# Reading a nanobody interface on a winged helix protein

The target is a winged helix-turn-helix domain-containing protein from Pasteurellaceae, possibly one domain of it: MNTIKDTSTATQRQEIIKALRLGSKSTIQFREEMGICSPAPRVKELRERGFDISTSYRQETDTAGVKHRIGVYTLIAEPETKGIGGK

The starting binder is a 120-residue nanobody: QVQLQESGGGLVQAGGSLRLSCAASGSGFSDYTMDWDRQAPGKQRELVATISTNGRTLYADSVKGRFTISRDNAKNTVYLQMNSLKPEDTAVYYCNAFLIDDDPDLYEYWGQGTQVTVSS

Backbone model:
Amino acid sequence: MNTIKDTSTATQRQEIIKALRLGSKSTIQFREEMGICSPAPRVKELRERGFDISTSYRQETDTAGVKHRIGVYTLIAEPETKGIGGK
Amino acid sequence: QVQLQESGGGLVQAGGSLRLSCAASGSGFSDYTMDWDRQAPGKQRELVATISTNGRTLYADSVKGRFTISRDNAKNTVYLQMNSLKPEDTAVYYCNAFLIDDDPDLYEYWGQGTQVTVSS
């Protein structure tokens, strides 16, 4: 019996960085486009590893007129890599 | 560590197609996120497409719907199928391998690049 995402935390950290290299991403985009239901713990881990990731918020009003605050992540800076031929 | 070698670039007319390949040697290919990036003359390198270890793909808006990234872990190879090519796609295309290790190390490797030229 497979557990959901038992190998996926390492993959999710890499996916989050690659997604953020393409542009800012909301929590909704992570969930719906990438299947990452809870990006916050992964972002915390990435911050601990030296990635400078900001969280900003935008408001959305749904069809019932209720306001929602939507988290948006932006990659500001990355730590140095150890590979040959990196930037 | 990983060594990457791109191939498949060339000259093509607008509207045409090319398929790029990137052969990886070294250990752990299946653990790396693989990318294609490109750099046009006088411009900064930009990420074009990425494929995760589990096969999930993301694309830059400028190529979405026209380019397809794929990987074959049995062959240690990543591909970029480029359709409906435009002169704006002219660039050197680079293969990239990216890993965030559990021993909190970051690894990123680049190939030497392959030229793609799209004529009008």

The site centers on a target helix carrying Arg13, Gln14, Glu15, Lys18 and Arg21. Around it lie the target's Met34, Arg49, Phe51 and a loop running from Glu78 to Gly86. Numbering is sequential along each chain, not by an antibody scheme, and every swap is in the binder.

All structures and effects on binding here come from computation, and none is measured.

## 1. Leu106 in CDR3

Problem: If you try L106I, what would you expect the prediction to show?

Solution: An improvement. Like the leucine, Ile106 rests on target Phe51, Pro79 and Thr81 and makes a backbone hydrogen bond with target Lys82. Binder Glu108 gains its own backbone bond to Lys82, so the branched isoleucine may help align CDR3 with the target's loop. This becomes the working design.

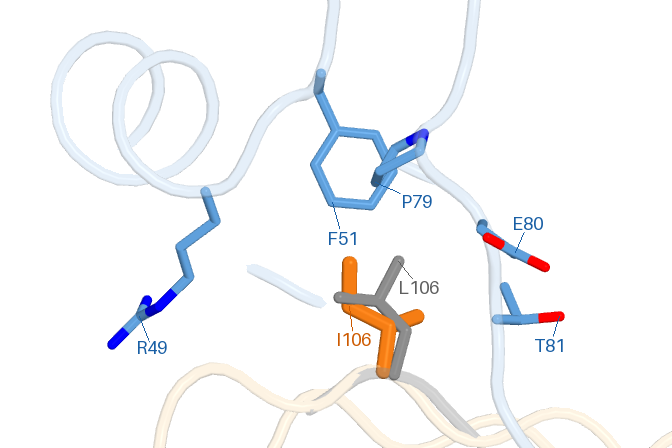
L106I near target Phe51, Pro79 and Thr81, with the old side chain gray, the new one orange and target residues blue. In every panel, a dashed line is a polar contact in that particular model; only those that persist from model to model count as bonds in the text.

## 2. Swaps across the three CDRs

Problem: Does Y32R + R56N + F98S + Y107Q hurt predicted binding?

Solution: Yes, badly, and no reliable pose remains. In the working design, binder Arg56 pairs with target Glu15, Phe98 covers target Gln14, Ile17 and Lys18, and Tyr107 leans on target Lys82. Tyr32 only grazes the target. Trading aromatic rings for polar groups probably costs packing, but no swap can be singled out.

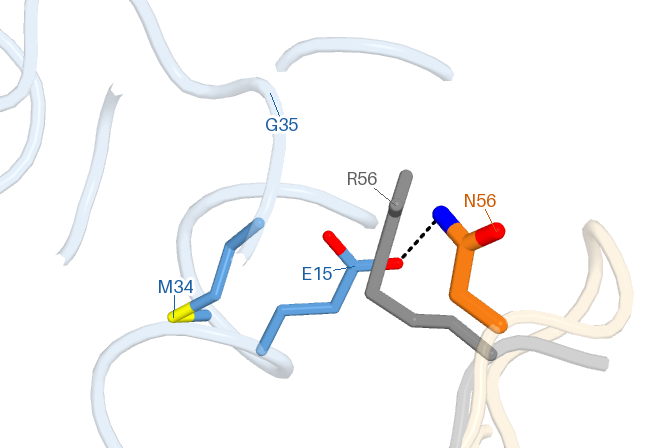
R56N beside target Glu15 and Met34.

## 3. Positions 35, 59, 98 and 99

Problem: Is predicted binding lost with D35E + Y59I + F98E + L99N?

Solution: Yes, it falls sharply, leaving the binder's position uncertain. Binder Asp35 forms a salt bridge with target Lys18, which the longer glutamate might overshoot. Glu98 puts a charge where a ring meets target Ile17. Either could matter, as could the swaps at the lightly touching Tyr59 and Leu99.

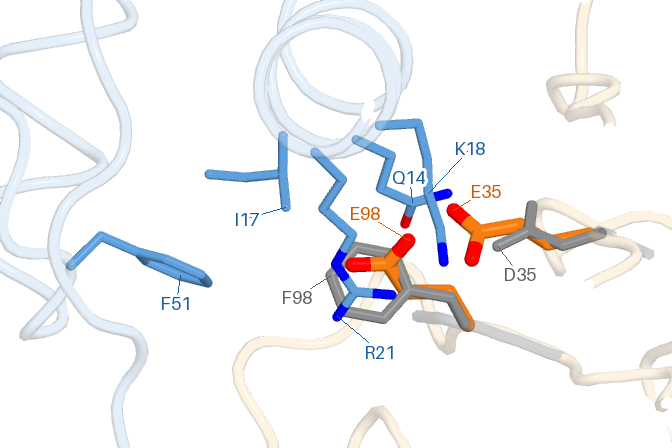
F98E + D35E, laid onto the earlier pose, near target Ile17, Lys18 and Arg21.

## 4. Ser52 and the ends of CDR3

Problem: What predicted outcome would you anticipate for S52D + N96D + Y107N + Y109P?

Solution: A large decline, with no trustworthy pose. Binder Ser52 hydrogen-bonds to target Glu15, which would likely repel an aspartate. Binder Tyr107 and Tyr109 lie along target Lys82 to Ile84, and both rings go. Asp96 might suit target Lys18, the partner of Asn96, but any benefit is hidden.

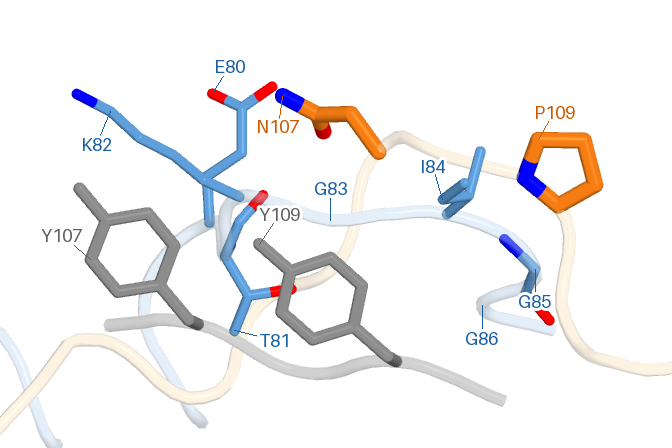
Y107N + Y109P, laid onto the earlier pose, along target Lys82, Gly83 and Ile84.

## 5. Within CDR3

Problem: Does F98A + D103S + P104G + I106L weaken modelled binding?

Solution: Yes, severely, and the complex is no longer well defined. Ala98 strips the ring from the target helix, and Leu106 undoes the earlier gain. Binder Asp103 has no lasting contact, but Pro104 rests on target Arg49, and glycine there may loosen the loop. Their shares of the loss are unknown.

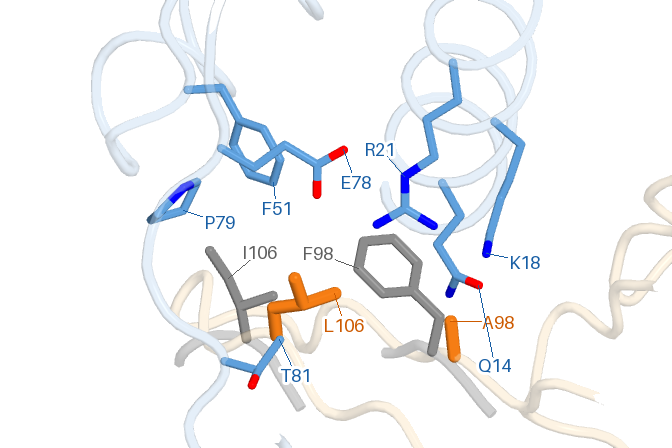
I106L + F98A near target Lys18, Phe51 and Pro79.

## 6. Positions 32, 52, 104 and 107

Problem: Is binding predicted to suffer with Y32L + S52R + P104D + Y107L?

Solution: Yes, greatly, and no dependable pose emerges. Arginine complements target Glu15 in charge, but may not fit where the small Ser52 sits. The binder also gives up Pro104 against target Arg49, Tyr107 against target Lys82 and the peripheral Tyr32, so crowding is only one possible cause.

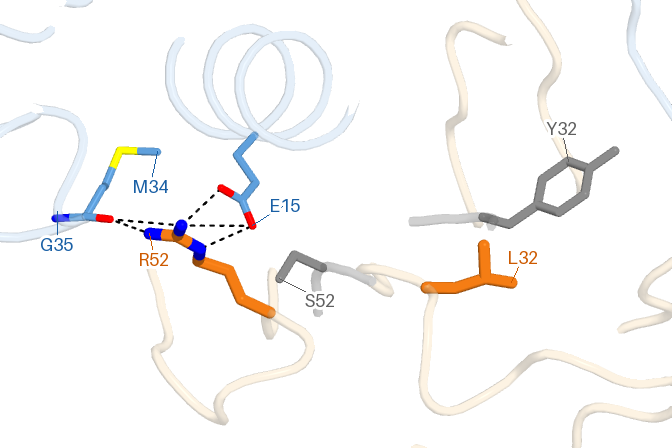
S52R + Y32L, with target Glu15 and Met34.

## 7. Leu99 in CDR3

Problem: If you try L99D, what should the prediction say?

Solution: A steep decline, with no convincing pose. Binder Leu99 only brushes target Gln14, so its contacts don't explain this. It may support the shape of CDR3, between the interface residues Phe98 and Ile100. That would also fit the earlier loss in the design containing L99N.

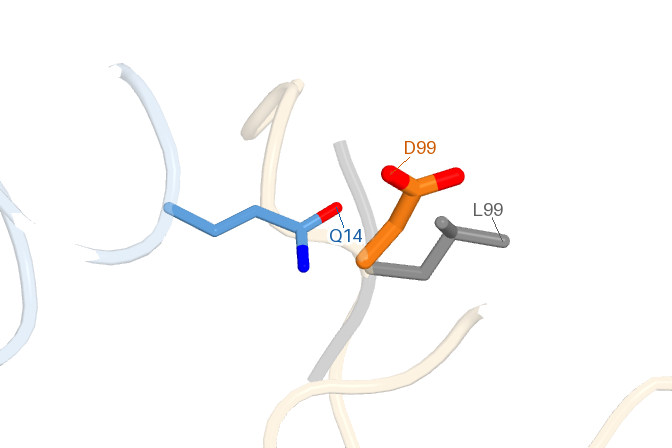
L99D, laid onto the earlier pose, near target Gln14.

## 8. Thr50 in CDR2

Problem: Does T50V hurt predicted binding?

Solution: No, it helps. Both side chains press against target Lys18, but valine has a methyl in place of the hydroxyl, which plausibly suits lysine's hydrocarbon stem. Binder Phe98 gains a backbone hydrogen bond to target Gln14, while Asp35 stops packing against Lys18 but keeps its salt bridge. T50V joins the working design.

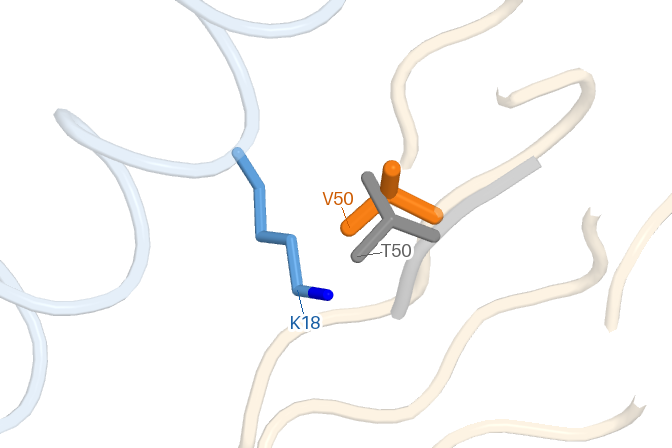
T50V beside target Lys18.

## 9. Along the target helix

Problem: Is modelled binding lost with D31N + T53S + R56L + F98Y?

Solution: No, it's gained. Binder Asn31 keeps the backbone hydrogen bond to target Gln14, Ser53 keeps the bond to target Thr11, and neighboring Asn54 now touches Thr11 too. Tyr98 covers the same target residues as phenylalanine, though its backbone bond to Gln14 goes.

Leu56 gives up arginine's salt bridge to target Glu15 and hydrogen bond to the Met34 backbone, and simply packs against both residues. Those polar links appear dispensable, but the credit belongs to the set. All four swaps enter the working design.

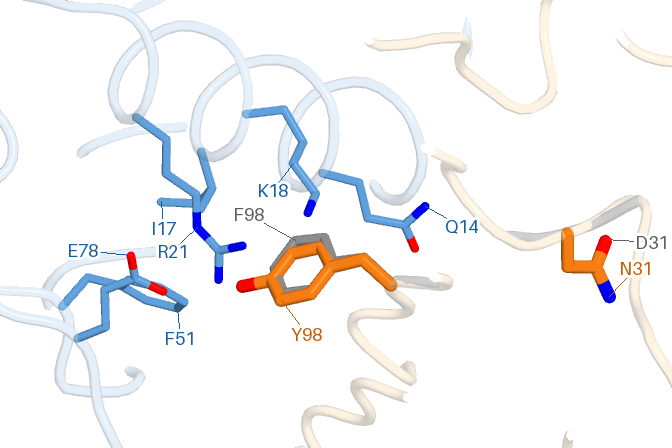
F98Y + D31N near target Gln14, Ile17 and Lys18.

## 10. Positions 52, 96, 108 and 109

Problem: What would you expect the computed result of S52K + N96Q + E108A + Y109F to be?

Solution: A large decline, and the pose becomes unreliable. Ala108 cannot make the salt bridges that binder Glu108 forms with target Lys18 and Arg21, a likely cost. Lys52 and Gln96 also lengthen side chains that hydrogen-bond to target Glu15 and Lys18, and Phe109 drops a hydroxyl. None is tested alone.

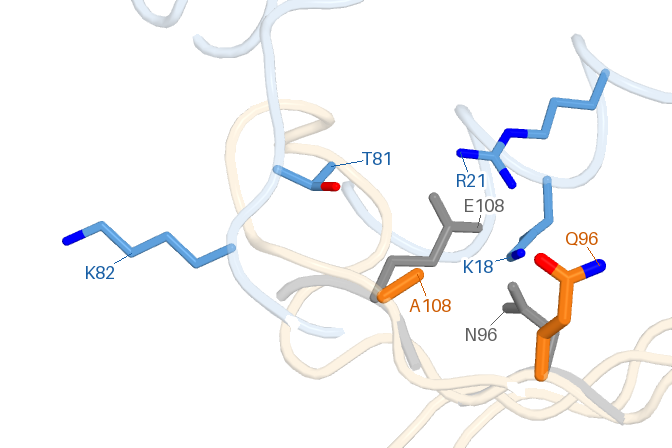
E108A + N96Q, laid onto the earlier pose, near target Lys18 and Arg21.

## 11. Tyrosines at polar positions

Problem: Does D35Y + N96Y + D102Y + D105Y harm predicted binding?

Solution: Yes, heavily, with no credible pose left. Binder Asp35, Asp102 and Asp105 pair with target Lys18, Arg13 and Lys82 respectively, and Asn96 hydrogen-bonds to Lys18. Tyrosine removes the acids' charge and adds bulk throughout, which probably suits this basic surface poorly.

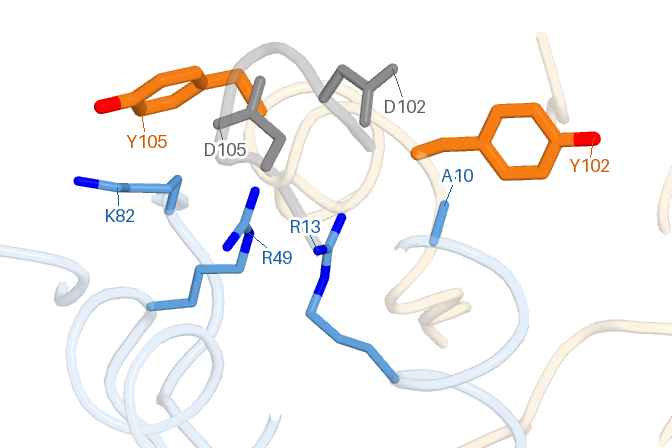
D105Y + D102Y near target Arg13 and Lys82.

## 12. Positions 50, 56, 98 and 106

Problem: Does predicted binding drop with V50T + L56R + Y98F + I106L?

Solution: Yes, by a lot, although the binder still docks. These swaps restore starting residues. Binder Arg56 regains its polar links to target Glu15 and Met34, and Asp35 packs against target Lys18 again. Meanwhile, binder Leu47 loses touch with target Arg21, and Asn54 with target Thr11.

The other swapped positions keep their partners, so contacts explain little. The result agrees with the separate gains from Val50 and Ile106, and a restored salt bridge does not compensate.

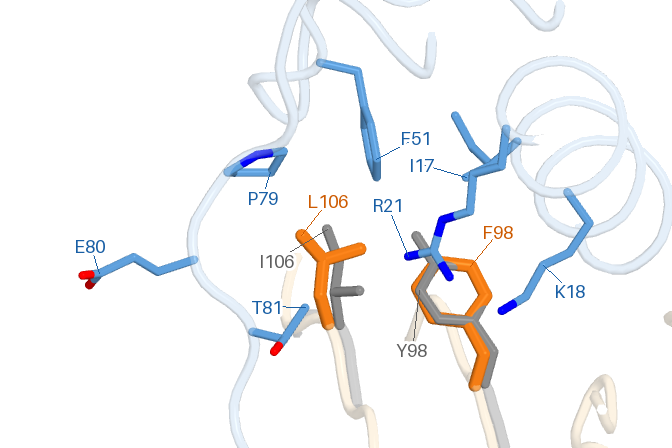
I106L + Y98F near target Ile17, Lys18, Phe51 and Pro79.

## 13. Positions 35, 58, 96 and 98

Problem: If you try D35M + L58D + N96S + Y98L, what prediction would you anticipate?

Solution: A major decline, without a settled pose. Binder Asp35, Asn96 and Tyr98 all meet target Lys18, and the swaps remove a charge, an amide and a ring there. Asp58 also puts a charge where leucine contacts target Ala19 and Met34. Either region could account for the loss.

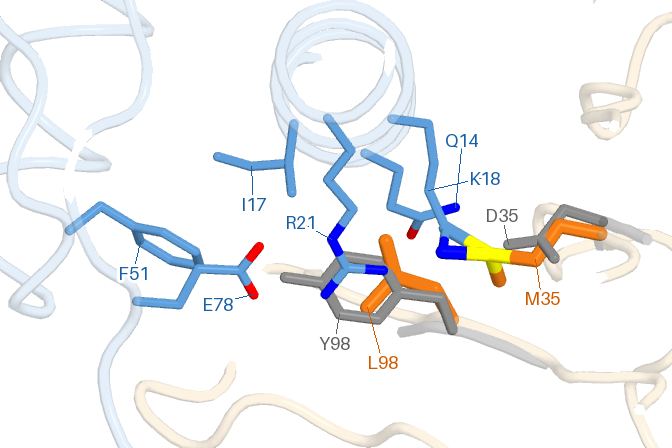
Y98L + D35M near target Ile17, Lys18 and Arg21.

## 14. CDR2 and Asp102

Problem: Does N54I + L58I + Y59N + D102M hurt modelled binding?

Solution: Yes, considerably, and the binder has no clear placement. Met102 cannot keep the salt bridge to target Arg13. The other swaps alter binder Asn54 against target Thr11, Leu58 against target Ala19 and Met34, and Tyr59, which skims target Leu22. Lost charge and altered fit are both plausible causes.

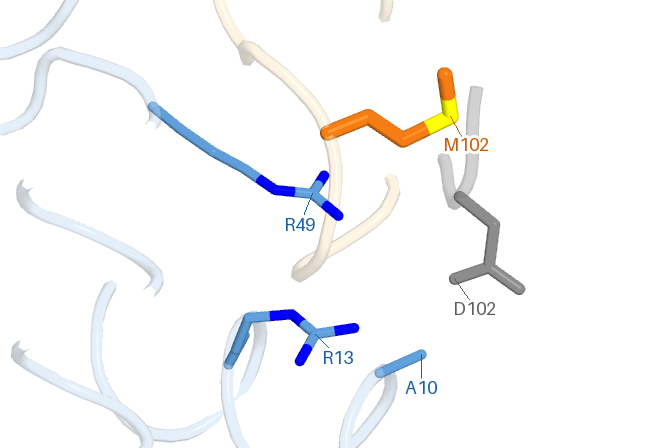
D102M, laid onto the earlier pose, near target Arg13 and Arg49.

## 15. Tyr32 in CDR1

Problem: Is predicted binding lost with Y32Q?

Solution: Yes, it declines, though the pose survives. Tyrosine and glutamine both make only glancing contact with target Gln14, and binder Asp103 even gains a backbone hydrogen bond to target Arg49. The contacts don't account for the drop. Perhaps the ring steadies the binder's own loops.

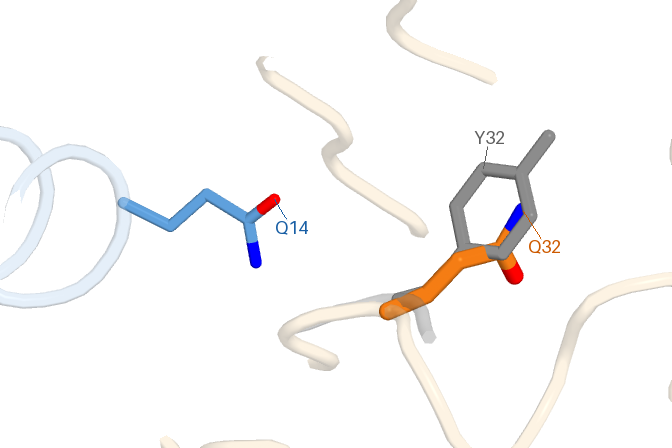
Y32Q near target Gln14.

## 16. Tyr109 in CDR3

Problem: What would you expect Y109N to do to computed binding?

Solution: A large decline, with no firm pose. Binder Tyr109 lies against target Gly83, and glycine's exposed backbone can suit a flat ring. Designs containing proline or phenylalanine here also fare poorly, albeit with other swaps, so tyrosine may offer a fit that the alternatives lack.

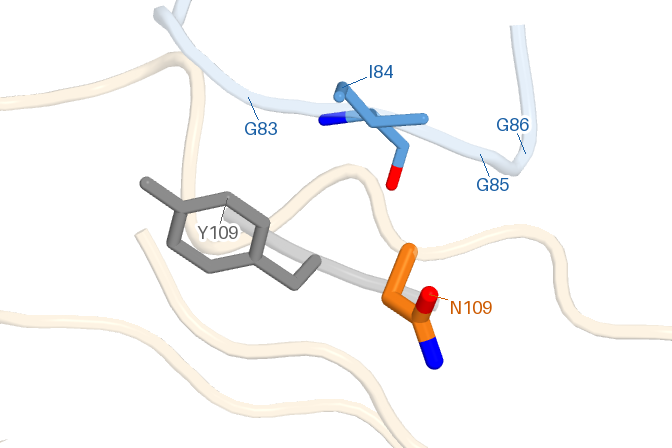
Y109N, laid onto the earlier pose, beside target Gly83 and Ile84.

## 17. Leu58 in CDR2

Problem: Does L58Y hurt predicted binding?

Solution: Yes, severely, and the pose is no longer reliable. Binder Leu58 nestles against target Ala19 and Met34, where tyrosine may be too large. Aspartate and isoleucine also appear in designs that decline, consistent with a patch that prefers leucine's shape and nonpolar character.

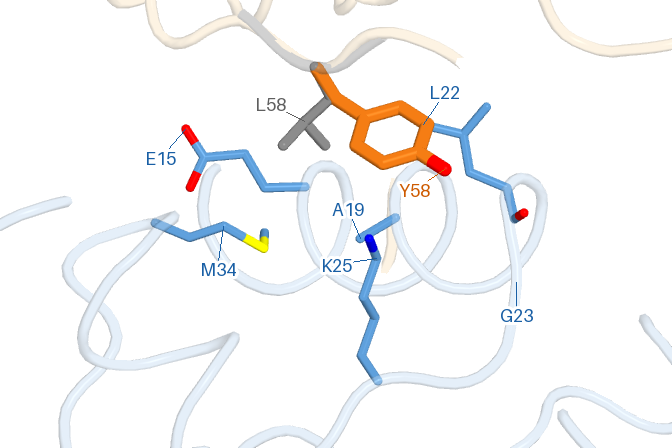
L58Y, laid onto the earlier pose, near target Ala19, Leu22 and Met34.

## What this target wants

The best design comes from design 9 and carries D31N + T50V + T53S + R56L + F98Y + L106I: QVQLQESGGGLVQAGGSLRLSCAASGSGFSNYTMDWDRQAPGKQRELVAVISSNGLTLYADSVKGRFTISRDNAKNTVYLQMNSLKPEDTAVYYCNAYLIDDDPDIYEYWGQGTQVTVSS

Its modelled interface is confident, and it is predicted to bind far better than the starting nanobody.

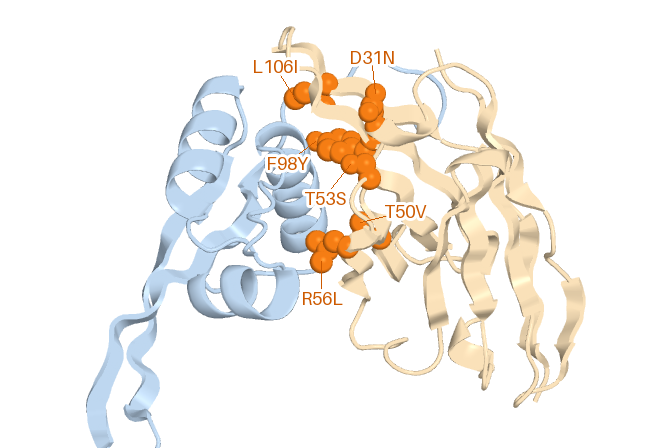
The whole final complex, with the target pale blue, the binder pale orange and the side chains that differ from the start as orange spheres.

The predictions favor surrounding target Lys18 with mixed chemistry: binder Asp35 and Glu108 for charge, Asn96 for a hydrogen bond, and Val50 and an aromatic at 98 for packing. Binder Glu108, Asp102 and Asp105 supply acids for target Arg21, Arg13 and Lys82, and a small Ser52 meets target Glu15. Of these preferences, only Val50 rests on a single swap.

Elsewhere, they favor well-fitted nonpolar side chains. Binder Ile106 lies against target Phe51 and Pro79, Leu58 against target Ala19 and Met34, and Tyr109 along the target's glycine-rich tail. Leu56 and the unvaried Ile100 add further packing.

The predictions argue against extra bulk at binder position 58, asparagine at 109, and broad changes that strip acids or rings. They also favor keeping binder Leu99 and Tyr32, which hardly touch the target yet give weaker predicted binding when swapped for aspartate and glutamine, respectively.